A tyrosine sits on a loop at one edge of this binding site, beside a largely hydrophobic surface of loops and a short helix. The target was an MD-2-related lipid-recognition domain-containing protein from Oppiidae, possibly a single domain, and the binder was an 86-residue helical minibinder.

Target sequence: MSSIGSMKSHWNKSHTPYCGASDASIRFTSVAVSPFPIKYPGSESVQIDVTVVKDIPVEDFTFVITANKLTPYTMAIPCIKDFGSCKYDYCEYAKKETKDLYTIFAPVKCPLTANKYSFDLKDRSLPDVGDVFKKVLEGEFEANGTYINSKTGQVYGCLYGKFEVKL

Starting binder: MSELAFLLAFFYILALVYFLRTDPTPEEAEEFFEEILEEVENNPFLDEDEKRDLKRKIHYARRAARAYAAGDREEYNRLMRRILDD

The two are predicted to dock like this:
Amino acid sequence: MSSIGSMKSHWNKSHTPYCGASDASIRFTSVAVSPFPIKYPGSESVQIDVTVVKDIPVEDFTFVITANKLTPYTMAIPCIKDFGSCKYDYCEYAKKETKDLYTIFAPVKCPLTANKYSFDLKDRSLPDVGDVFKKVLEGEFEANGTYINSKTGQVYGCLYGKFEVKL
Amino acid sequence: MSELAFLLAFFYILALVYFLRTDPTPEEAEEFFEEILEEVENNPFLDEDEKRDLKRKIHYARRAARAYAAGDREEYNRLMRRILDD
């Protein structure tokens, strides 16, 4: 946890928390989710500012998600149906029309050229479903996204956040 | 598959994995599997293919709980992989 900017771990209240080198090529300078906690059912607005300091080569450009559900007890979220704690080819993932919950991790389509990018995104709400679904959906979550060259091990950047879903 | 159906499937599978990690007794497990099976069957946001896939994973989870209770770690691990990979 970085002390930079006195940022909270919540998505809509966090400046990009420290989870990589200060000289990273990809920097998420603002990530805000509204409303917070994420209210279900309901709609969410997501605002993202990202600075790419230098061009990111498209070859071997991977991002790795490590996600946990923290309540009622901490459990790693495995990779399930290519979602959760998975590894992705960034450029292929960024092409998807629907990036689901991970839109925040791949908002810029390849090639990532040096620039400042800003996004306003709206996600759709979930309808009322059964109690089992609600019990798993509700609670506190955390996710780390690490942007890396899979062949050289060079780390381009990192994004970390905690969020809460409230029913 | 719609975004909603995908999210529902993801969280139902997570529920199965999460529940199995609590090391439930056979009786606790069967009660949970009946509840989640009914919820999936009656979910208007899942099509028949999605329901069939989830029911199959519930079947794998039921067998995994029995394998764990019997001390069969190899079968348990095999079934957990089937839940996660399919």

All structures were computed, and each outcome reflects a predicted interface rather than a measured affinity. Binder helix 1 lay across the site, from target Thr98 to the loop tyrosine, Tyr73. Each mutant was compared with the parent sequence, the best design up to that point.

## Mutant 1

Glu3Met + Phe10Asn + Leu14Val was predicted to destabilize the complex greatly. No reliable binding mode emerged. In the parent sequence, binder Glu3 touched target Thr98, while binder Phe10 and Leu14 shared target Ile77 and Ile80. Polar asparagine and shorter valine probably covered this hydrophobic patch poorly.

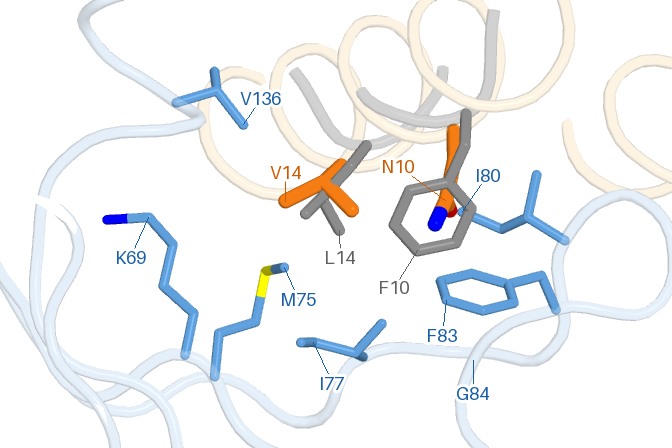
Phe10Asn and Leu14Val overlaid on the parent pose near target Ile77, Ile80 and Phe83, with old side chains gray, new ones orange and target residues blue. The close-ups each come from a single predicted structure, whose polar contacts are dashed; some don't hold up in repeat predictions, and the text doesn't count them.

## Mutant 2

For Glu3Asp + Arg21Trp + Thr22Ile, the prediction was strong destabilization, with no dependable pose. Binder Thr22 had rested against target Tyr73, and binder Arg21 had only grazed Tyr73 and Met75. Larger side chains may have crowded this loop, although the shortened acid at position 3 could also have contributed.

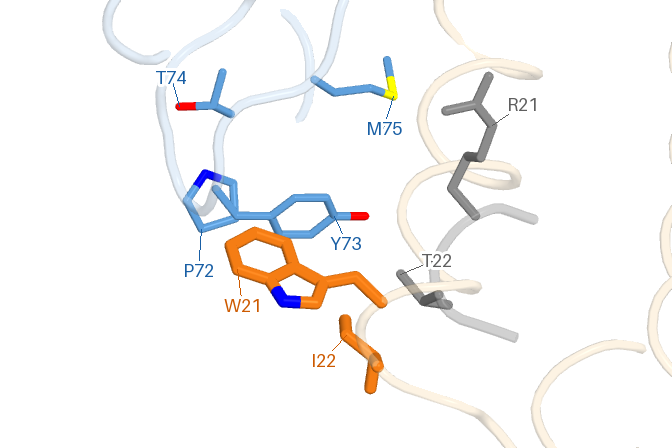
Arg21Trp and Thr22Ile overlaid on the parent pose beside target Tyr73 and Met75.

## Mutant 3

Phe6Leu + Arg21Asp was also predicted to destabilize the complex severely. Its placement was uncertain. Binder position 6 lost the ring that had met target Phe83, and position 21 reversed its charge. Neither edit was tested alone.

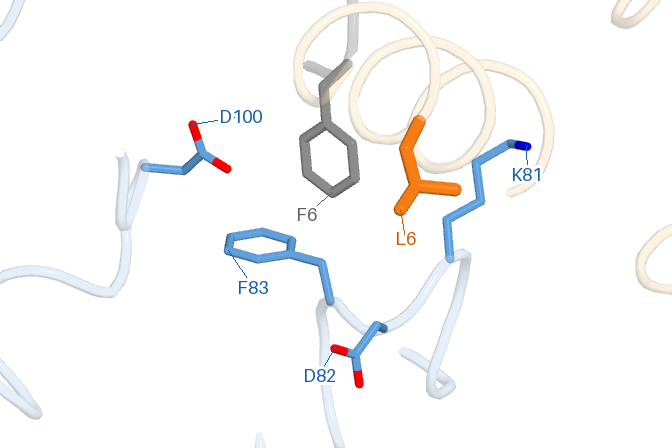
Phe6Leu overlaid on the parent pose near target Lys81 and Phe83.

## Mutant 4

Leu7Phe + Leu14Phe + Asp53Glu was predicted to stabilize the complex greatly. Binder Phe7 kept the leucine's contact with target Leu126 and added Phe83 and Leu101. Binder Phe14 retained target Met75, Ile77 and Val136, gave up Ile80, and reached Lys69 and Pro78. Binder Glu53 preserved the salt bridge to target Lys81.

The larger rings plausibly filled hydrophobic space that leucine had left open, although no single edit could be credited. All three were carried forward in the new parent sequence.

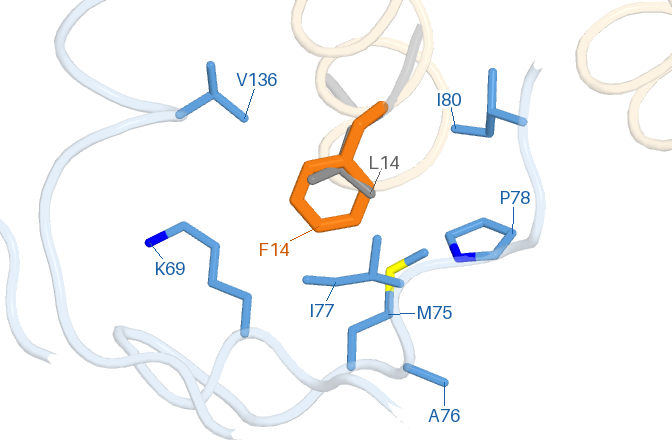
Leu14Phe among target Lys69, Met75, Ile77, Pro78 and Val136.

## Mutant 5

Glu3Asp + Phe11Leu + Phe14Lys brought a large predicted destabilization. The binder could not be placed reliably. Its Phe11 had lain against target Phe133, Val136 and Leu137, and its Glu3 had paired with target Arg124. Both side chains became shorter, while Lys14 introduced a charge that would probably be costly to bury near target Ile77 and Val136.

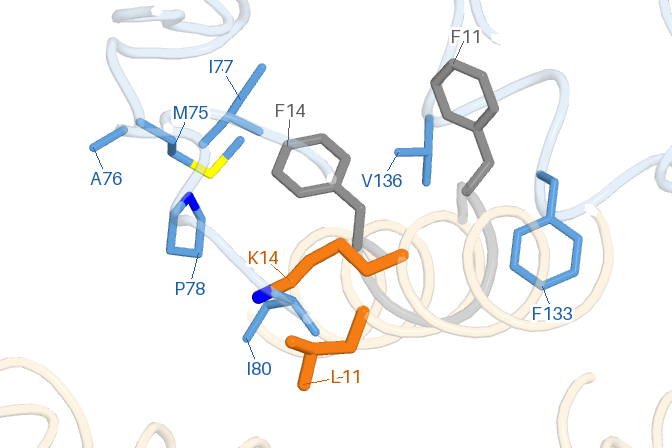
Phe14Lys and Phe11Leu near target Met75, Ile77, Phe133 and Val136.

## Mutant 6

Phe6Tyr + Phe45Tyr was predicted to stabilize the complex. Binder Tyr45 kept the earlier contacts with target Pro127 and Val129. Binder Tyr6 only brushed target Lys81 and Phe83, whereas phenylalanine had pressed against both and Leu101. Elsewhere, binder Phe7 gained target Phe133, binder Tyr12 lost it, and binder Glu3 lost its salt bridge to target Arg124.

These contacts did not clearly explain the gain. Both tyrosines were carried forward in the parent sequence.

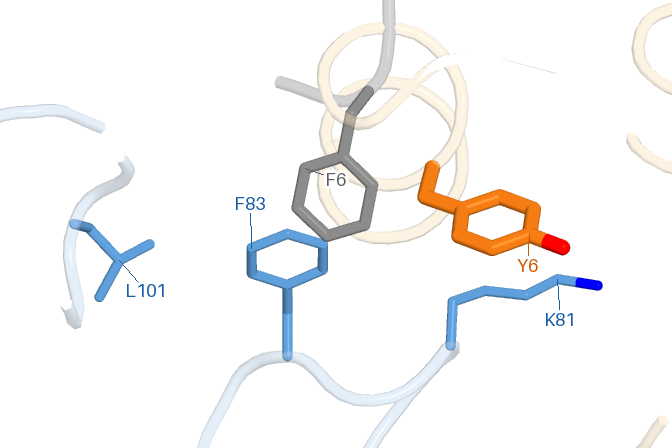
Phe6Tyr beside target Lys81, Phe83 and Leu101.

## Mutant 7

With Phe7Tyr + Tyr18Glu, the complex was predicted to be far less stable. No trustworthy pose was obtained. Binder Tyr18 had nestled among target Lys69, Pro72, Tyr73 and Met75, hydrogen bonding to the backbone of Thr71 and Tyr73. Glutamate lacks both the ring and the hydroxyl donor. A hydroxyl at position 7 may also have suited the nonpolar surroundings poorly.

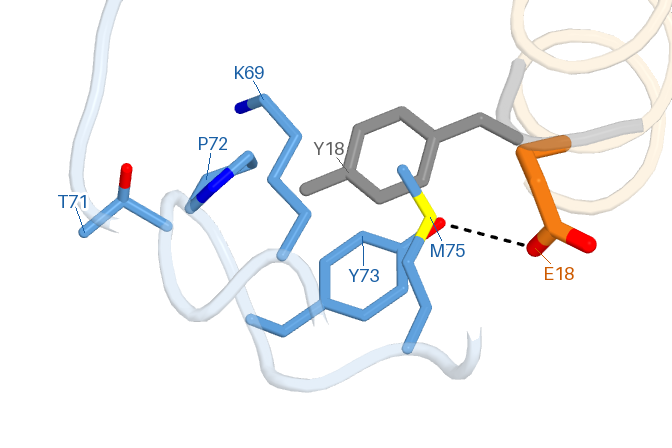
Tyr18Glu beside target Lys69, Thr71, Pro72 and Tyr73.

## Mutant 8

Phe11Leu + Leu84Ile was predicted to destabilize the complex substantially. Binder Leu11 still met target Phe133 and Leu137 but no longer reached Val136. Binder Ile84 kept target Pro78 and lost Ile80, and binder Phe7 lost target Phe133. Both edits preserved hydrophobicity, which suggested that size and shape mattered too.

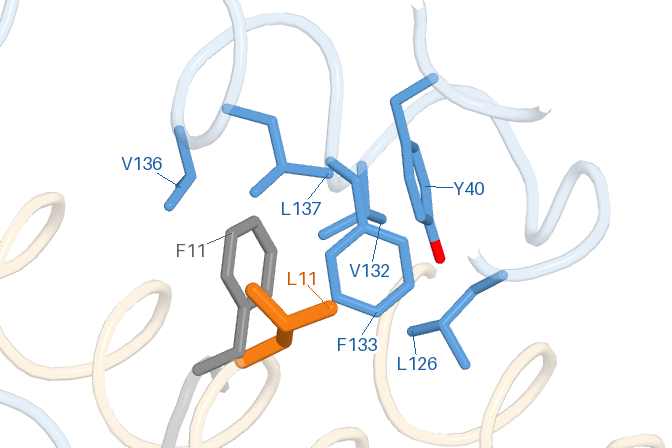
Phe11Leu near target Phe133, Val136 and Leu137.

## Mutant 9

A large destabilization was predicted for Glu3Val + Phe11Arg, and the binding mode was unresolved. Valine could not maintain the salt bridge that binder Glu3 now made with target Lys96. Arginine at binder position 11 put a charge where a ring had faced the target's hydrophobic helix, a likely mismatch.

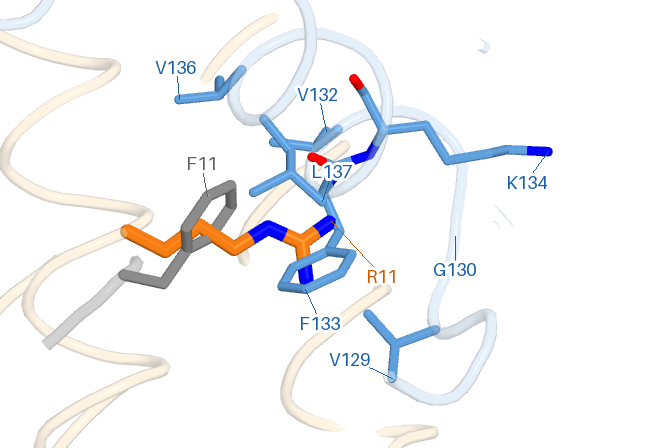
Phe11Arg overlaid on the parent pose near target Phe133, Val136 and Leu137.

## Mutant 10

Tyr18Phe + Ile36Val + Leu84Ile was predicted to destabilize the complex sharply, leaving no credible pose. The edits removed the hydroxyl that bonded to the target's Thr71 and Tyr73 backbone, shortened a side chain touching target Val132, and reshaped another touching Pro78 and Ile80. Individually conservative changes may have added up.

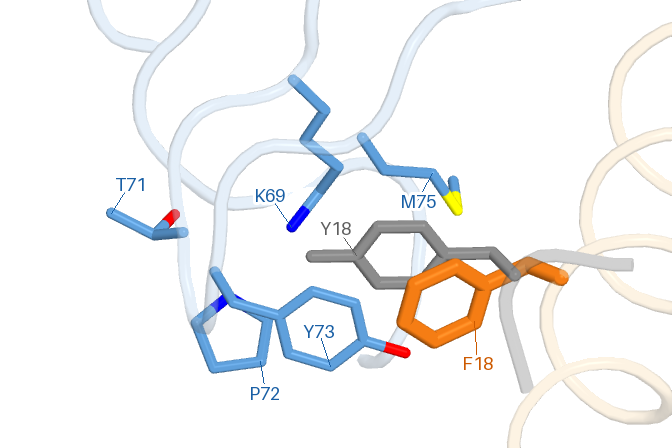
Tyr18Phe beside target Thr71, Pro72, Tyr73 and Met75.

## Mutant 11

Glu3Val + Phe32Lys likewise gave a large predicted destabilization. The binder's position was uncertain. Besides removing the acid that paired with target Lys96, the edits replaced a helix 2 ring lying against target Val132 with a charged chain, which may also have disturbed the binder's own packing.

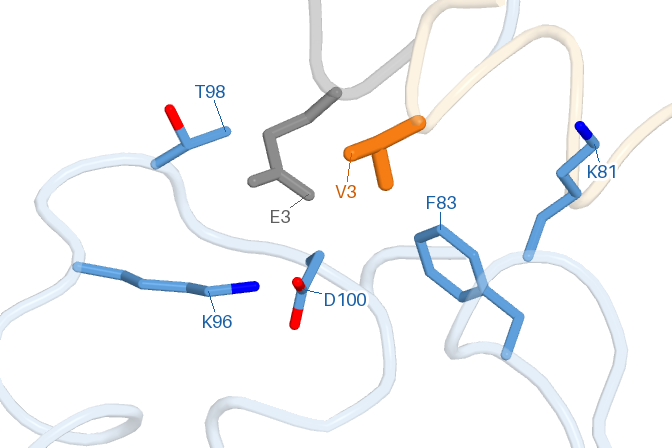
Glu3Val overlaid on the parent pose near target Lys96, Thr98 and Asp100.

## Mutant 12

Phe11Val + Tyr18Phe was predicted to leave the complex much less stable. Binder Val11 retained target Phe133 but lost Val136 and Leu137. Binder Phe18 stayed against target Lys69, Pro72 and Met75, but lost the Tyr73 contact and the hydrogen bonds to the loop. Two anchors thus appeared to loosen together.

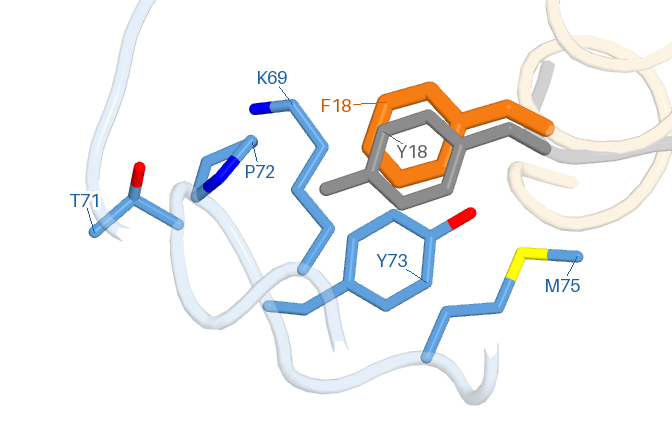
Tyr18Phe near target Lys69, Pro72, Tyr73 and Met75.

## Mutant 13

For Glu35Tyr + Tyr45Asp, strong destabilization was predicted, without a well-defined pose. Binder Glu35 had only skimmed target Val132, whereas binder Tyr45 had covered target Pro127 and Val129. A short, charged aspartate probably could not replace that ring, though the added bulk at position 35 may have mattered too.

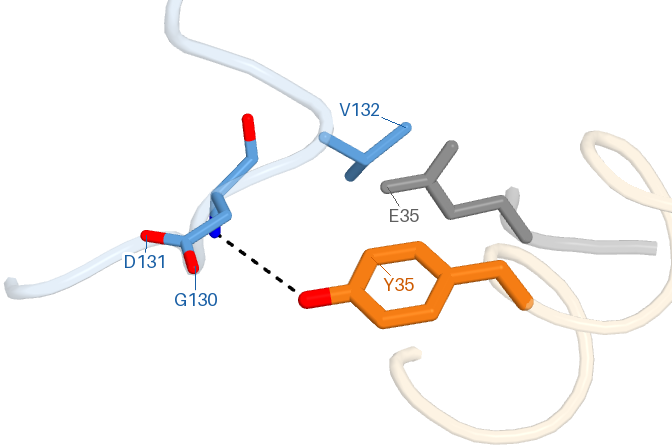
Glu35Tyr beside target Gly130, Asp131 and Val132.

## Mutant 14

Tyr18Met + Asp86Lys was predicted to destabilize the complex considerably. Binder Met18 still touched target Lys69 and Met75 but lost Pro72, Tyr73 and the hydrogen bonds. At the binder's C-terminus, the salt bridge to target Lys81 gave way to a backbone hydrogen bond. Both ends of the interaction with these target loops therefore seemed weaker.

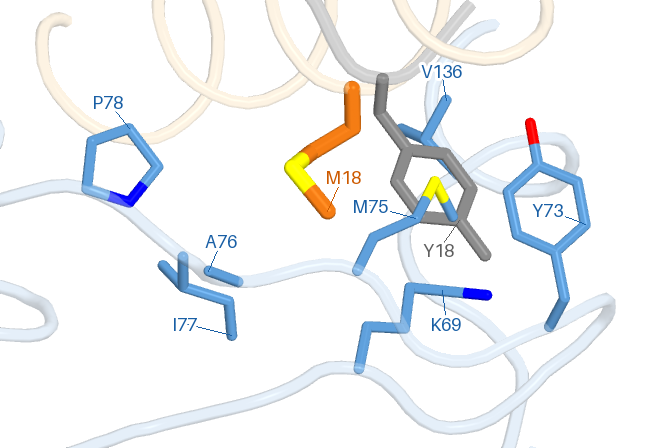
Tyr18Met near target Lys69, Tyr73 and Met75.

## Mutant 15

Tyr18Met + Glu39Tyr produced a large predicted destabilization and no reliable placement. Binder Glu39 had accepted hydrogen bonds from the backbone of target Asp131, Val132 and Phe133. A carboxylate suits the exposed amides at the start of a helix, and tyrosine probably could not cap them as well. The Tyr18 hydroxyl was removed at the same time.

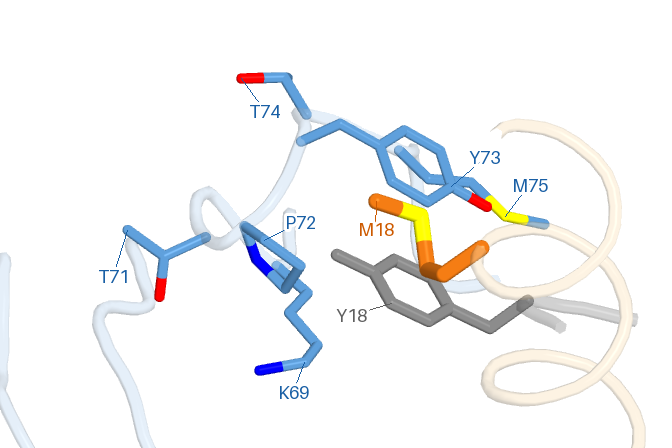
Tyr18Met overlaid on the parent pose near target Thr71, Tyr73 and Met75.

## Final design and target preferences

The best design was mutant 6, carrying Phe6Tyr + Leu7Phe + Leu14Phe + Phe45Tyr + Asp53Glu. Its interface was modelled with confidence and was predicted to be far more stable than the starting one.

Final binder: MSELAYFLAFFYIFALVYFLRTDPTPEEAEEFFEEILEEVENNPYLDEDEKRELKRKIHYARRAARAYAAGDREEYNRLMRRILDD

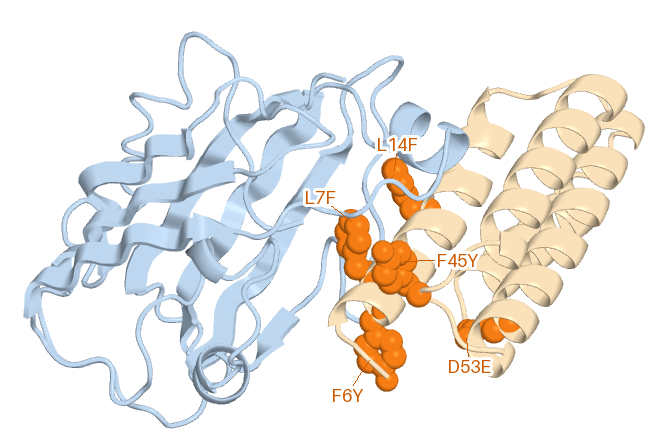
The final complex, with the target pale blue, the binder pale orange and side chains that differ from the start as orange spheres.

The predictions favored a row of large hydrophobic rings on binder helix 1. Phe7 met target Phe83, Leu101, Leu126 and Phe133; Phe10 and Phe14 covered the surface around target Ile77; and Phe11 lay against target Phe133, Val136 and Leu137. Binder Phe32, Ile36, Tyr45 and Leu84 extended this nonpolar cover, and Tyr6 was accommodated at the rim.

Around that core, the favored designs kept specific polar partners: binder Tyr18 for the backbone of the target's Tyr73 loop, binder Glu39 for the start of the target helix, and acids at binder positions 53 and 86 for target Lys81. Because edits always came in groups, these assignments remain inferences. The predictions argued against shrinking or charging the core side chains, replacing Tyr18 even with phenylalanine, and removing the acids that paired with the target.